Student: A phenylalanine on one of the target's helices lies amid the binder's hydrophobic side chains. What surrounds it?

The target is antibiotic biosynthesis monooxygenase from a Verrucomicrobiae bacterium: MLAIIVHIKAKPDCIEPLLEALADNAKHSNQEPGCHKWEYSRRLDDPTEFAIYEIYDDADAFQAHLDSDHFKRWFAVAPTLWESKESGRYEVL

The starting minibinder, our first template, is: QSIEELMAEALEKIRGAKSVAEVREVLYELAKNKKFLNYFAIGNDKKTNAFLKKVRDVVEELQ

Backbone model:
Amino acid sequence: MLAIIVHIKAKPDCIEPLLEALADNAKHSNQEPGCHKWEYSRRLDDPTEFAIYEIYDDADAFQAHLDSDHFKRWFAVAPTLWESKESGRYEVL
Amino acid sequence: QSIEELMAEALEKIRGAKSVAEVREVLYELAKNKKFLNYFAIGNDKKTNAFLKKVRDVVEELQ
Repeated sequence: MLAIIVHIKAKPDCIEPLLEALADNAKHSNQEPGCHKWEYSRRLDDPTEFAIYEIYDDADAFQAHLDSDHFKRWFAVAPTLWESKESGRYEVL
Repeated sequence: QSIEELMAEALEKIRGAKSVAEVREVLYELAKNKKFLNYFAIGNDKKTNAFLKKVRDVVEELQ
């Protein structure tokens, strides 16, 4: 299985629209047949920082996520709402 | 079309944008390109980070 781990530092005045974008992505991503998990969390000691944890069957399932309309909506909006973003791909052991 | 060309074309349009909504329109059109999305999804490389920084700089100036 493939895991994606994302860290986002939100602009302080963009937290609400970021939460809306996260909710839309989570709702549609969790309906993908190849997506086992799409969860987001706020950092306890820094409320402007968020984490996303995503699990897919394999690389083809992740490609289906990237090809989705909800991912295109996310990509159009999210970069305008954050100060920084880091992500990586992980093999589930 | 190379990743560098796709980023440069998008950034030219983004630098000409008069609103954040126009920036988002350019990003949405870029997201239709599978070659770009596959490259972007690798994450954390210098080209991707530089592109995102330039997008953020334009958005900051528009706000």

Tutor: That is target Phe75, part of a helical surface that includes Leu66, Phe71, Ala76 and Thr80, with Trp82 nearby. The binder meets this surface with helices 2, 3 and 4. All structures and outcomes here are computed predictions of the interface, untested by experiment. Each variant is compared with the template, the best design so far.

Student: What does p.Ala41Glu do in binder helix 3?

Tutor: Predicted binding is essentially unchanged, so the template stays. Alanine rests against target Phe62 and Leu66; glutamate keeps both and also reaches Phe71. The added contact may be offset by the cost of placing a charge beside hydrophobic residues.

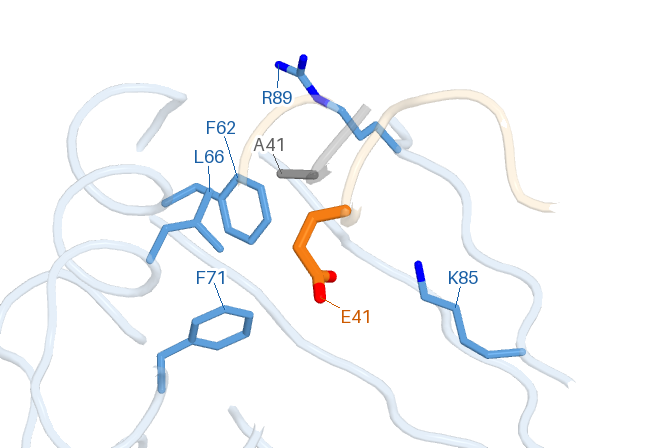
Binder p.Ala41Glu near target Phe62, Leu66 and Phe71, with the old side chain gray, the new one orange and target residues blue. Here and below, any dashes link polar atoms that lie close in one sampled model; some don't hold up in repeat predictions, and the text doesn't count them.

Student: And next door, p.Ile42Val?

Tutor: Predicted affinity rises, and this variant becomes the template. Isoleucine only grazes target Arg89, whereas valine settles against it, and binder Arg56 gains contact with target Thr80. The smaller branched side chain may simply fit better here.

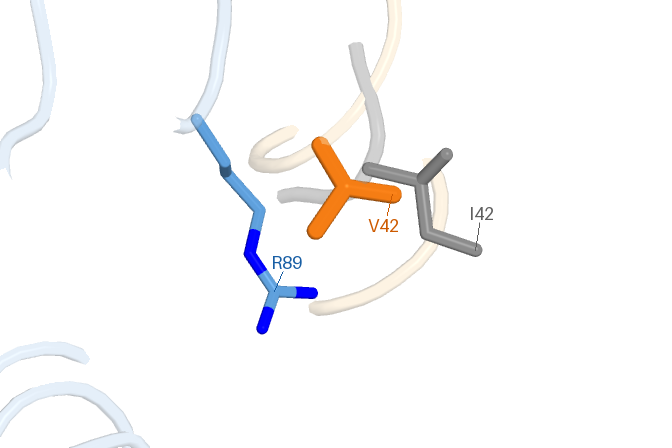
Binder p.Ile42Val beside target Arg89.

Student: What about p.Arg24Ile in helix 2?

Tutor: It is expected to hurt. Isoleucine preserves arginine's contacts with target Ala76 and Val77, but its side chain cannot make the hydrogen bond to Thr80, which probably accounts for the loss.

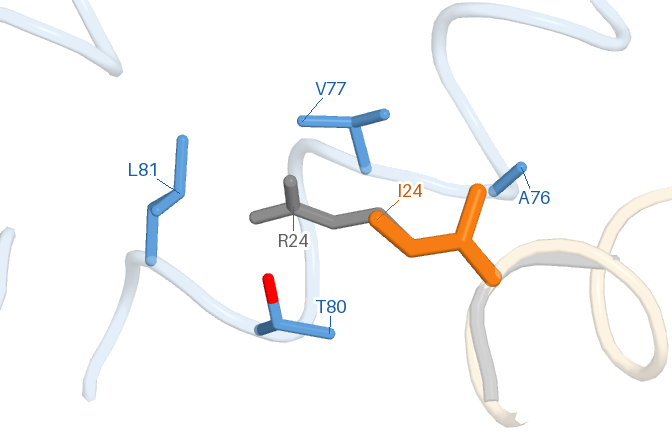
Binder p.Arg24Ile with target Ala76, Val77 and Thr80.

Student: How does p.Phe40Gln in helix 3 fare?

Tutor: Predicted binding is improved, so the template now carries both Gln40 and Val42. Phenylalanine lies against target Phe75 and Trp82, and its backbone hydrogen-bonds to Lys85. Glutamine merely brushes target Leu66, Phe71 and Phe75, and the salt bridge from binder Glu60 to target Lys11 disappears. These contacts do not explain the gain.

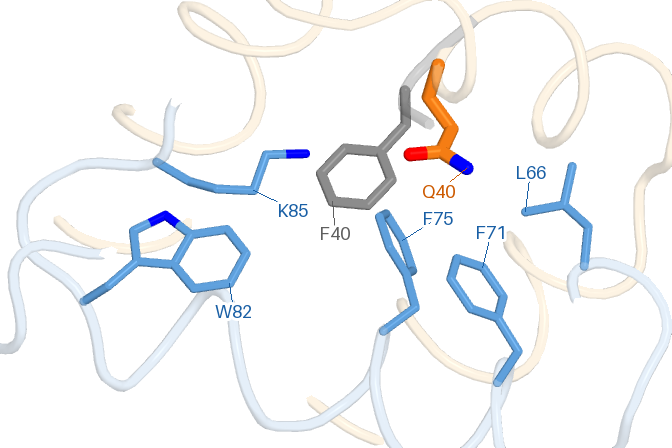
Binder p.Phe40Gln among target Leu66, Phe71, Phe75, Trp82 and Lys85.

Student: Back in helix 2, what happens with p.Arg24Tyr?

Tutor: Predicted affinity falls. Tyrosine touches target Ala76, Val77 and Thr80 but lacks arginine's hydrogen bond to Thr80, suggesting that contact alone is no substitute. Elsewhere, the binder backbone gains hydrogen bonds to target Lys85 and Ser87, while binder Asn44 loses its bond to the Ser87 backbone.

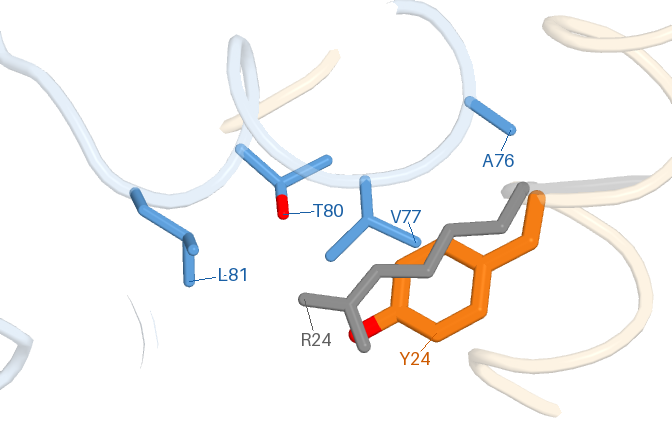
Binder p.Arg24Tyr with target Ala76, Val77 and Thr80.

Student: What does reversing a charge in helix 4 with p.Arg56Glu do?

Tutor: Predicted binding is reduced. Arginine lies along target Pro79 and Trp82 and hydrogen-bonds to the backbone of both. Glutamate touches and hydrogen-bonds to Trp82 but gives up Pro79. Its carboxylate cannot donate to backbone carbonyls, a plausible handicap. Other contacts shift too, with binder Tyr28 losing its hydrogen bond to target Asp69.

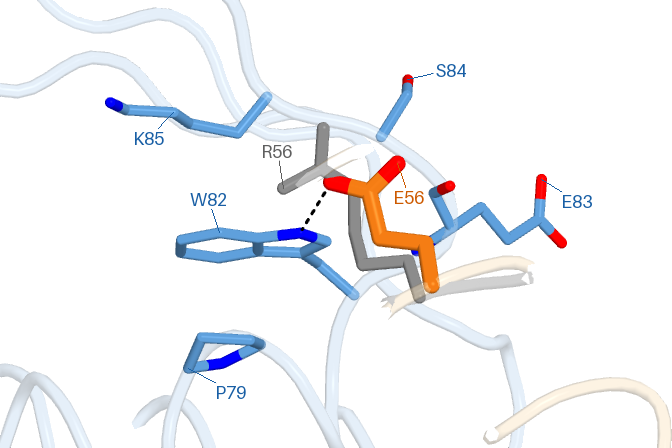
Binder p.Arg56Glu near target Pro79 and Trp82, with the old binder laid onto the new pose.

Student: And a neutral amide there, p.Arg56Asn?

Tutor: Predicted affinity is lower. Asparagine keeps the hydrogen bonds to the backbone of target Pro79 and Trp82 and adds one to Lys11, yet it no longer nestles against Pro79 and Trp82. Arginine's long side chain seems to contribute more than hydrogen bonds.

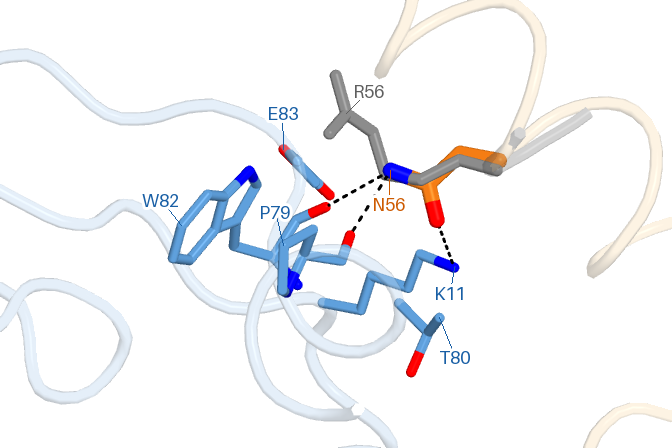
Binder p.Arg56Asn with target Lys11, Pro79 and Trp82.

Student: What does p.Arg24Ile do now that the template has Gln40?

Tutor: Predicted affinity falls sharply. Again the contacts with target Ala76 and Val77 survive and the Thr80 hydrogen bond goes. This time, despite some new contacts, binder Tyr28, Ala41 and Asn44 also lose their respective links to target Asp69, Leu66 and Ser87, which may explain the larger penalty.

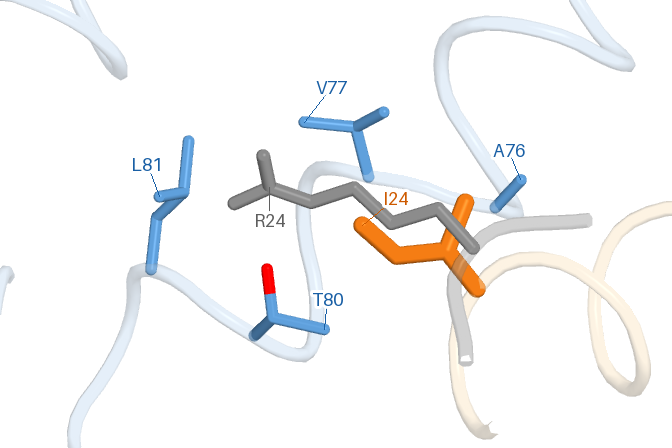
Binder p.Arg24Ile beside target Ala76, Val77, Thr80 and Leu81.

Student: What about removing a side chain, with p.Arg56Gly?

Tutor: Predicted binding is greatly reduced. Glycine's backbone hydrogen-bonds to target Lys11, but all of arginine's interactions with Pro79 and Trp82 vanish. Binder Glu60 regains its salt bridge to target Lys11, evidently without compensating. Glycine's flexibility may also loosen helix 4.

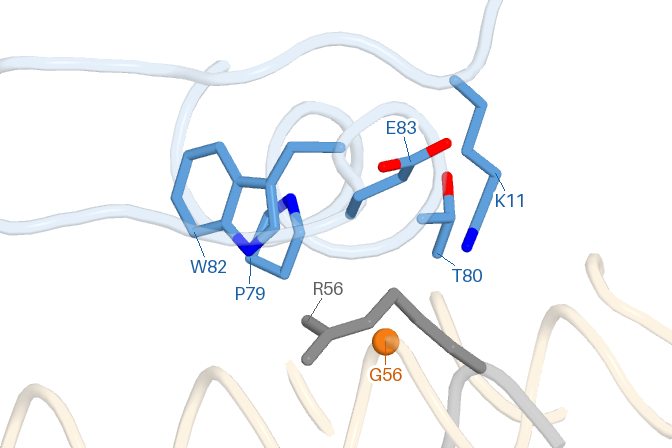
Binder p.Arg56Gly with target Lys11, Pro79 and Trp82.

Student: How does p.Leu27Ile in helix 2 compare?

Tutor: Predicted affinity is much lower. Both isomers touch target Phe75 and Ala76, so their own contacts do not explain it. Nearby, binder Ala31 loses target Phe75, and binder Tyr28 loses its bond to target Asp69. Isoleucine branches closer to the backbone, which might alter how the helix sits.

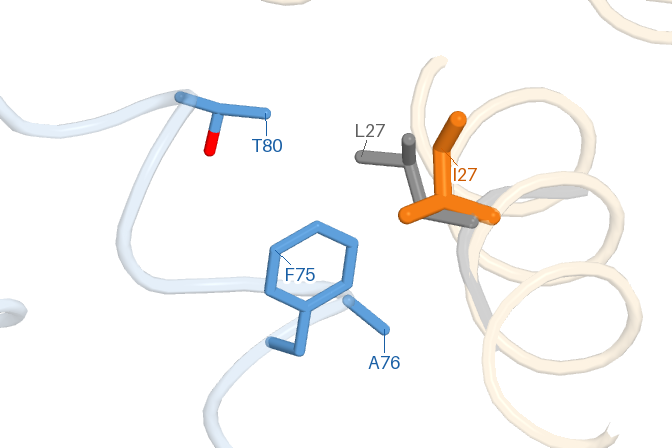
Binder p.Leu27Ile with target Phe75, Ala76 and Thr80.

Student: And p.Val42Leu in helix 3?

Tutor: Predicted binding is about the same, and Val42 stays. In the current template valine only skims target Arg89, as does leucine. Close contact with that arginine therefore looks like an uncertain explanation for valine's earlier advantage.

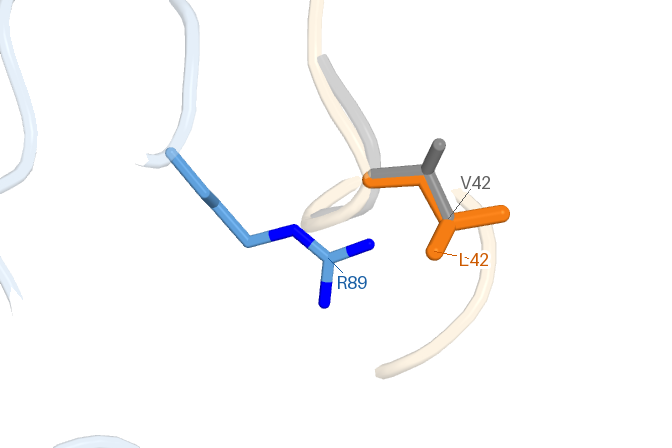
Binder p.Val42Leu beside target Arg89.

Student: What follows from p.Glu60Val in helix 4?

Tutor: The replacement is expected to hurt. Neither side chain has a lasting contact with the target, so the effect is presumably indirect. Binder Tyr28 loses its hydrogen bond to target Asp69, and binder Asn44 and Arg56 lose theirs to the target backbone at Ser87 and Pro79. Valine's weaker preference for helices could contribute.

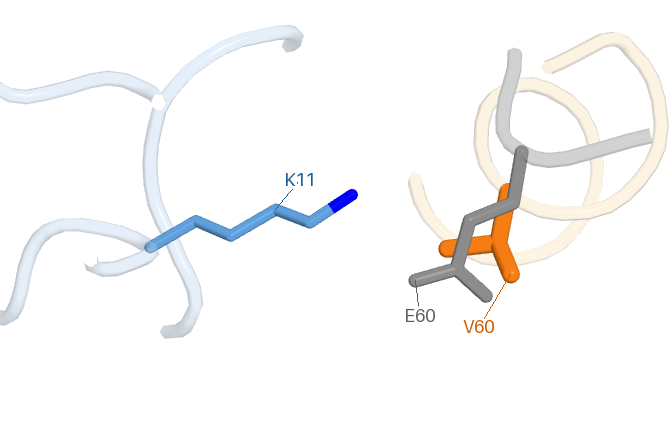
Binder p.Glu60Val with target Lys11.

Student: What does p.Lys34His do in helix 3?

Tutor: Predicted affinity falls steeply. Lysine forms a salt bridge with target Asp67, whereas histidine touches and hydrogen-bonds to it. Being shorter and mostly neutral, histidine is probably a poorer partner for that negative charge. Binder Arg24 and Asn44 also lose their hydrogen bonds to target Thr80 and Ser87.

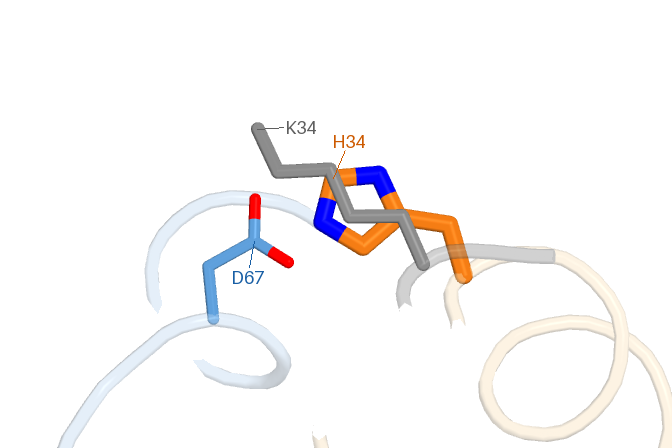
Binder p.Lys34His beside target Asp67.

Student: How about p.Ala31Pro in helix 2?

Tutor: Predicted affinity holds roughly level, so the template keeps alanine. Proline retains the contacts with target Lys72 and Phe75 and adds Phe71. Its nonpolar ring suits that aromatic patch, but its tendency to strain helices may cancel the benefit.

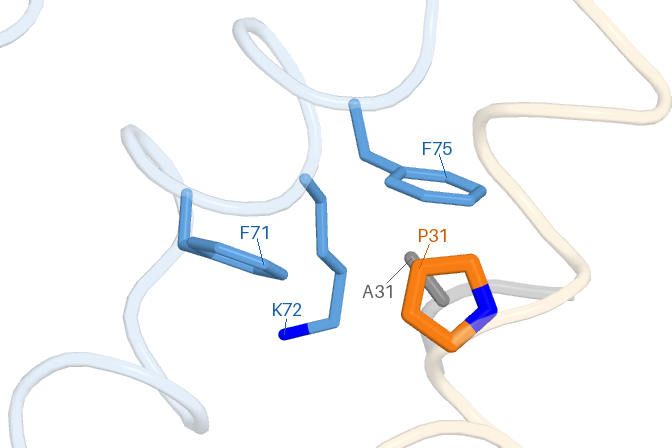
Binder p.Ala31Pro with target Phe71, Lys72 and Phe75.

Student: And p.Ala41Arg in helix 3?

Tutor: That is expected to hurt considerably. Alanine sits against target Leu66. Arginine instead touches target Ala59 and Gln63, forms a salt bridge with Asp60 and bonds through its backbone to Arg89. Meanwhile binder Asn38 and Tyr28 lose their hydrogen bonds to target Gln63 and Asp69. Since glutamate is tolerated in the starting design, the problem may be arginine's longer reach drawing the binder into a different position.

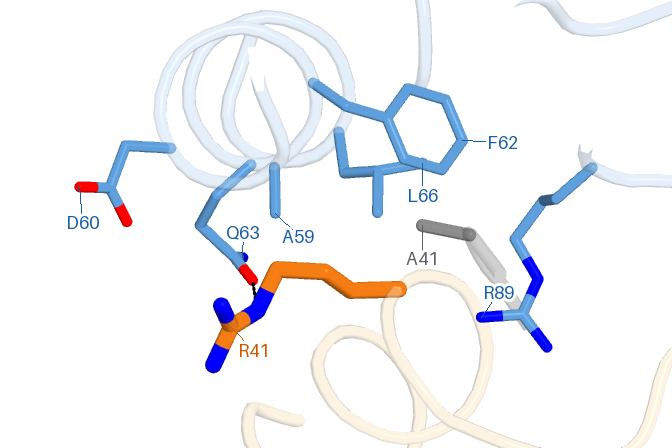
Binder p.Ala41Arg near target Ala59, Asp60, Gln63 and Leu66, with the old binder laid onto the new pose.

Student: What does p.Arg56Gln give in helix 4?

Tutor: Predicted binding is reduced. Like asparagine, glutamine preserves the hydrogen bonds to the backbone of target Pro79 and Trp82 without arginine's snug contact against those residues. This again suggests that the position needs both.

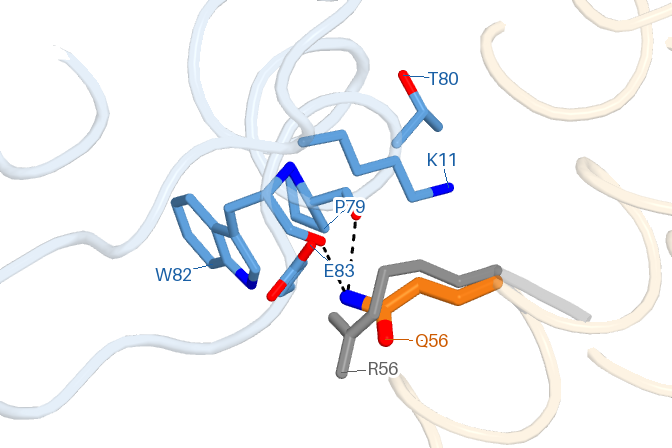
Binder p.Arg56Gln with target Lys11, Pro79 and Trp82.

Student: Which design is best overall?

Tutor: The one carrying p.Phe40Gln and p.Ile42Val. Its predicted affinity is far higher than the starting design's, and its interface is modelled with confidence.

Its sequence is: QSIEELMAEALEKIRGAKSVAEVREVLYELAKNKKFLNYQAVGNDKKTNAFLKKVRDVVEELQ

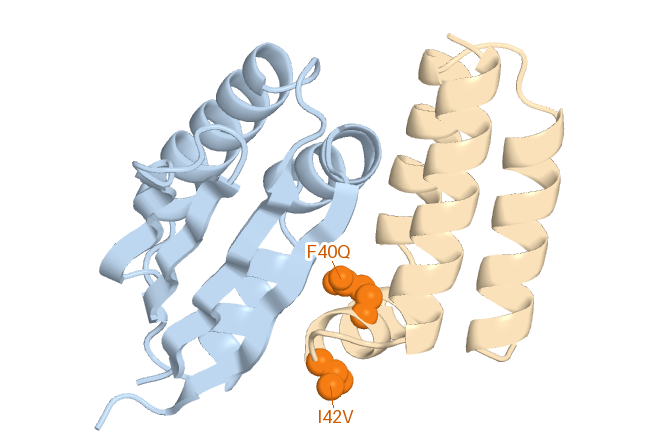
The whole final complex, with the target pale blue, the binder pale orange and the side chains changed by p.Phe40Gln and p.Ile42Val as orange spheres.

Student: So what does this target want from a binder?

Tutor: The predictions favor a hydrophobic center ringed by specific polar contacts. Binder Leu27, Ala31, Phe36 and Leu52 surround target Phe75, while binder Leu37 and Ala41 cover target Leu66. At binder position 27, leucine is strongly preferred to isoleucine.

Around that center, they favor arginine at binder position 24 to hydrogen-bond to target Thr80, lysine at 34 to pair with target Asp67, and arginine at 56 to lie along target Pro79 and Trp82 while bonding to their backbone. The bond from binder Tyr28 to target Asp69 disappears in many variants with lower predicted affinity, though no replacement tests it directly.

Within the binder, they also favor glutamine over phenylalanine at 40 and valine over isoleucine at 42, where leucine does about as well as valine. They argue against isoleucine or tyrosine at 24, histidine at 34, arginine at 41, shorter side chains at 56 and valine at 60. Extra contacts alone are not expected to help, especially when they displace existing ones.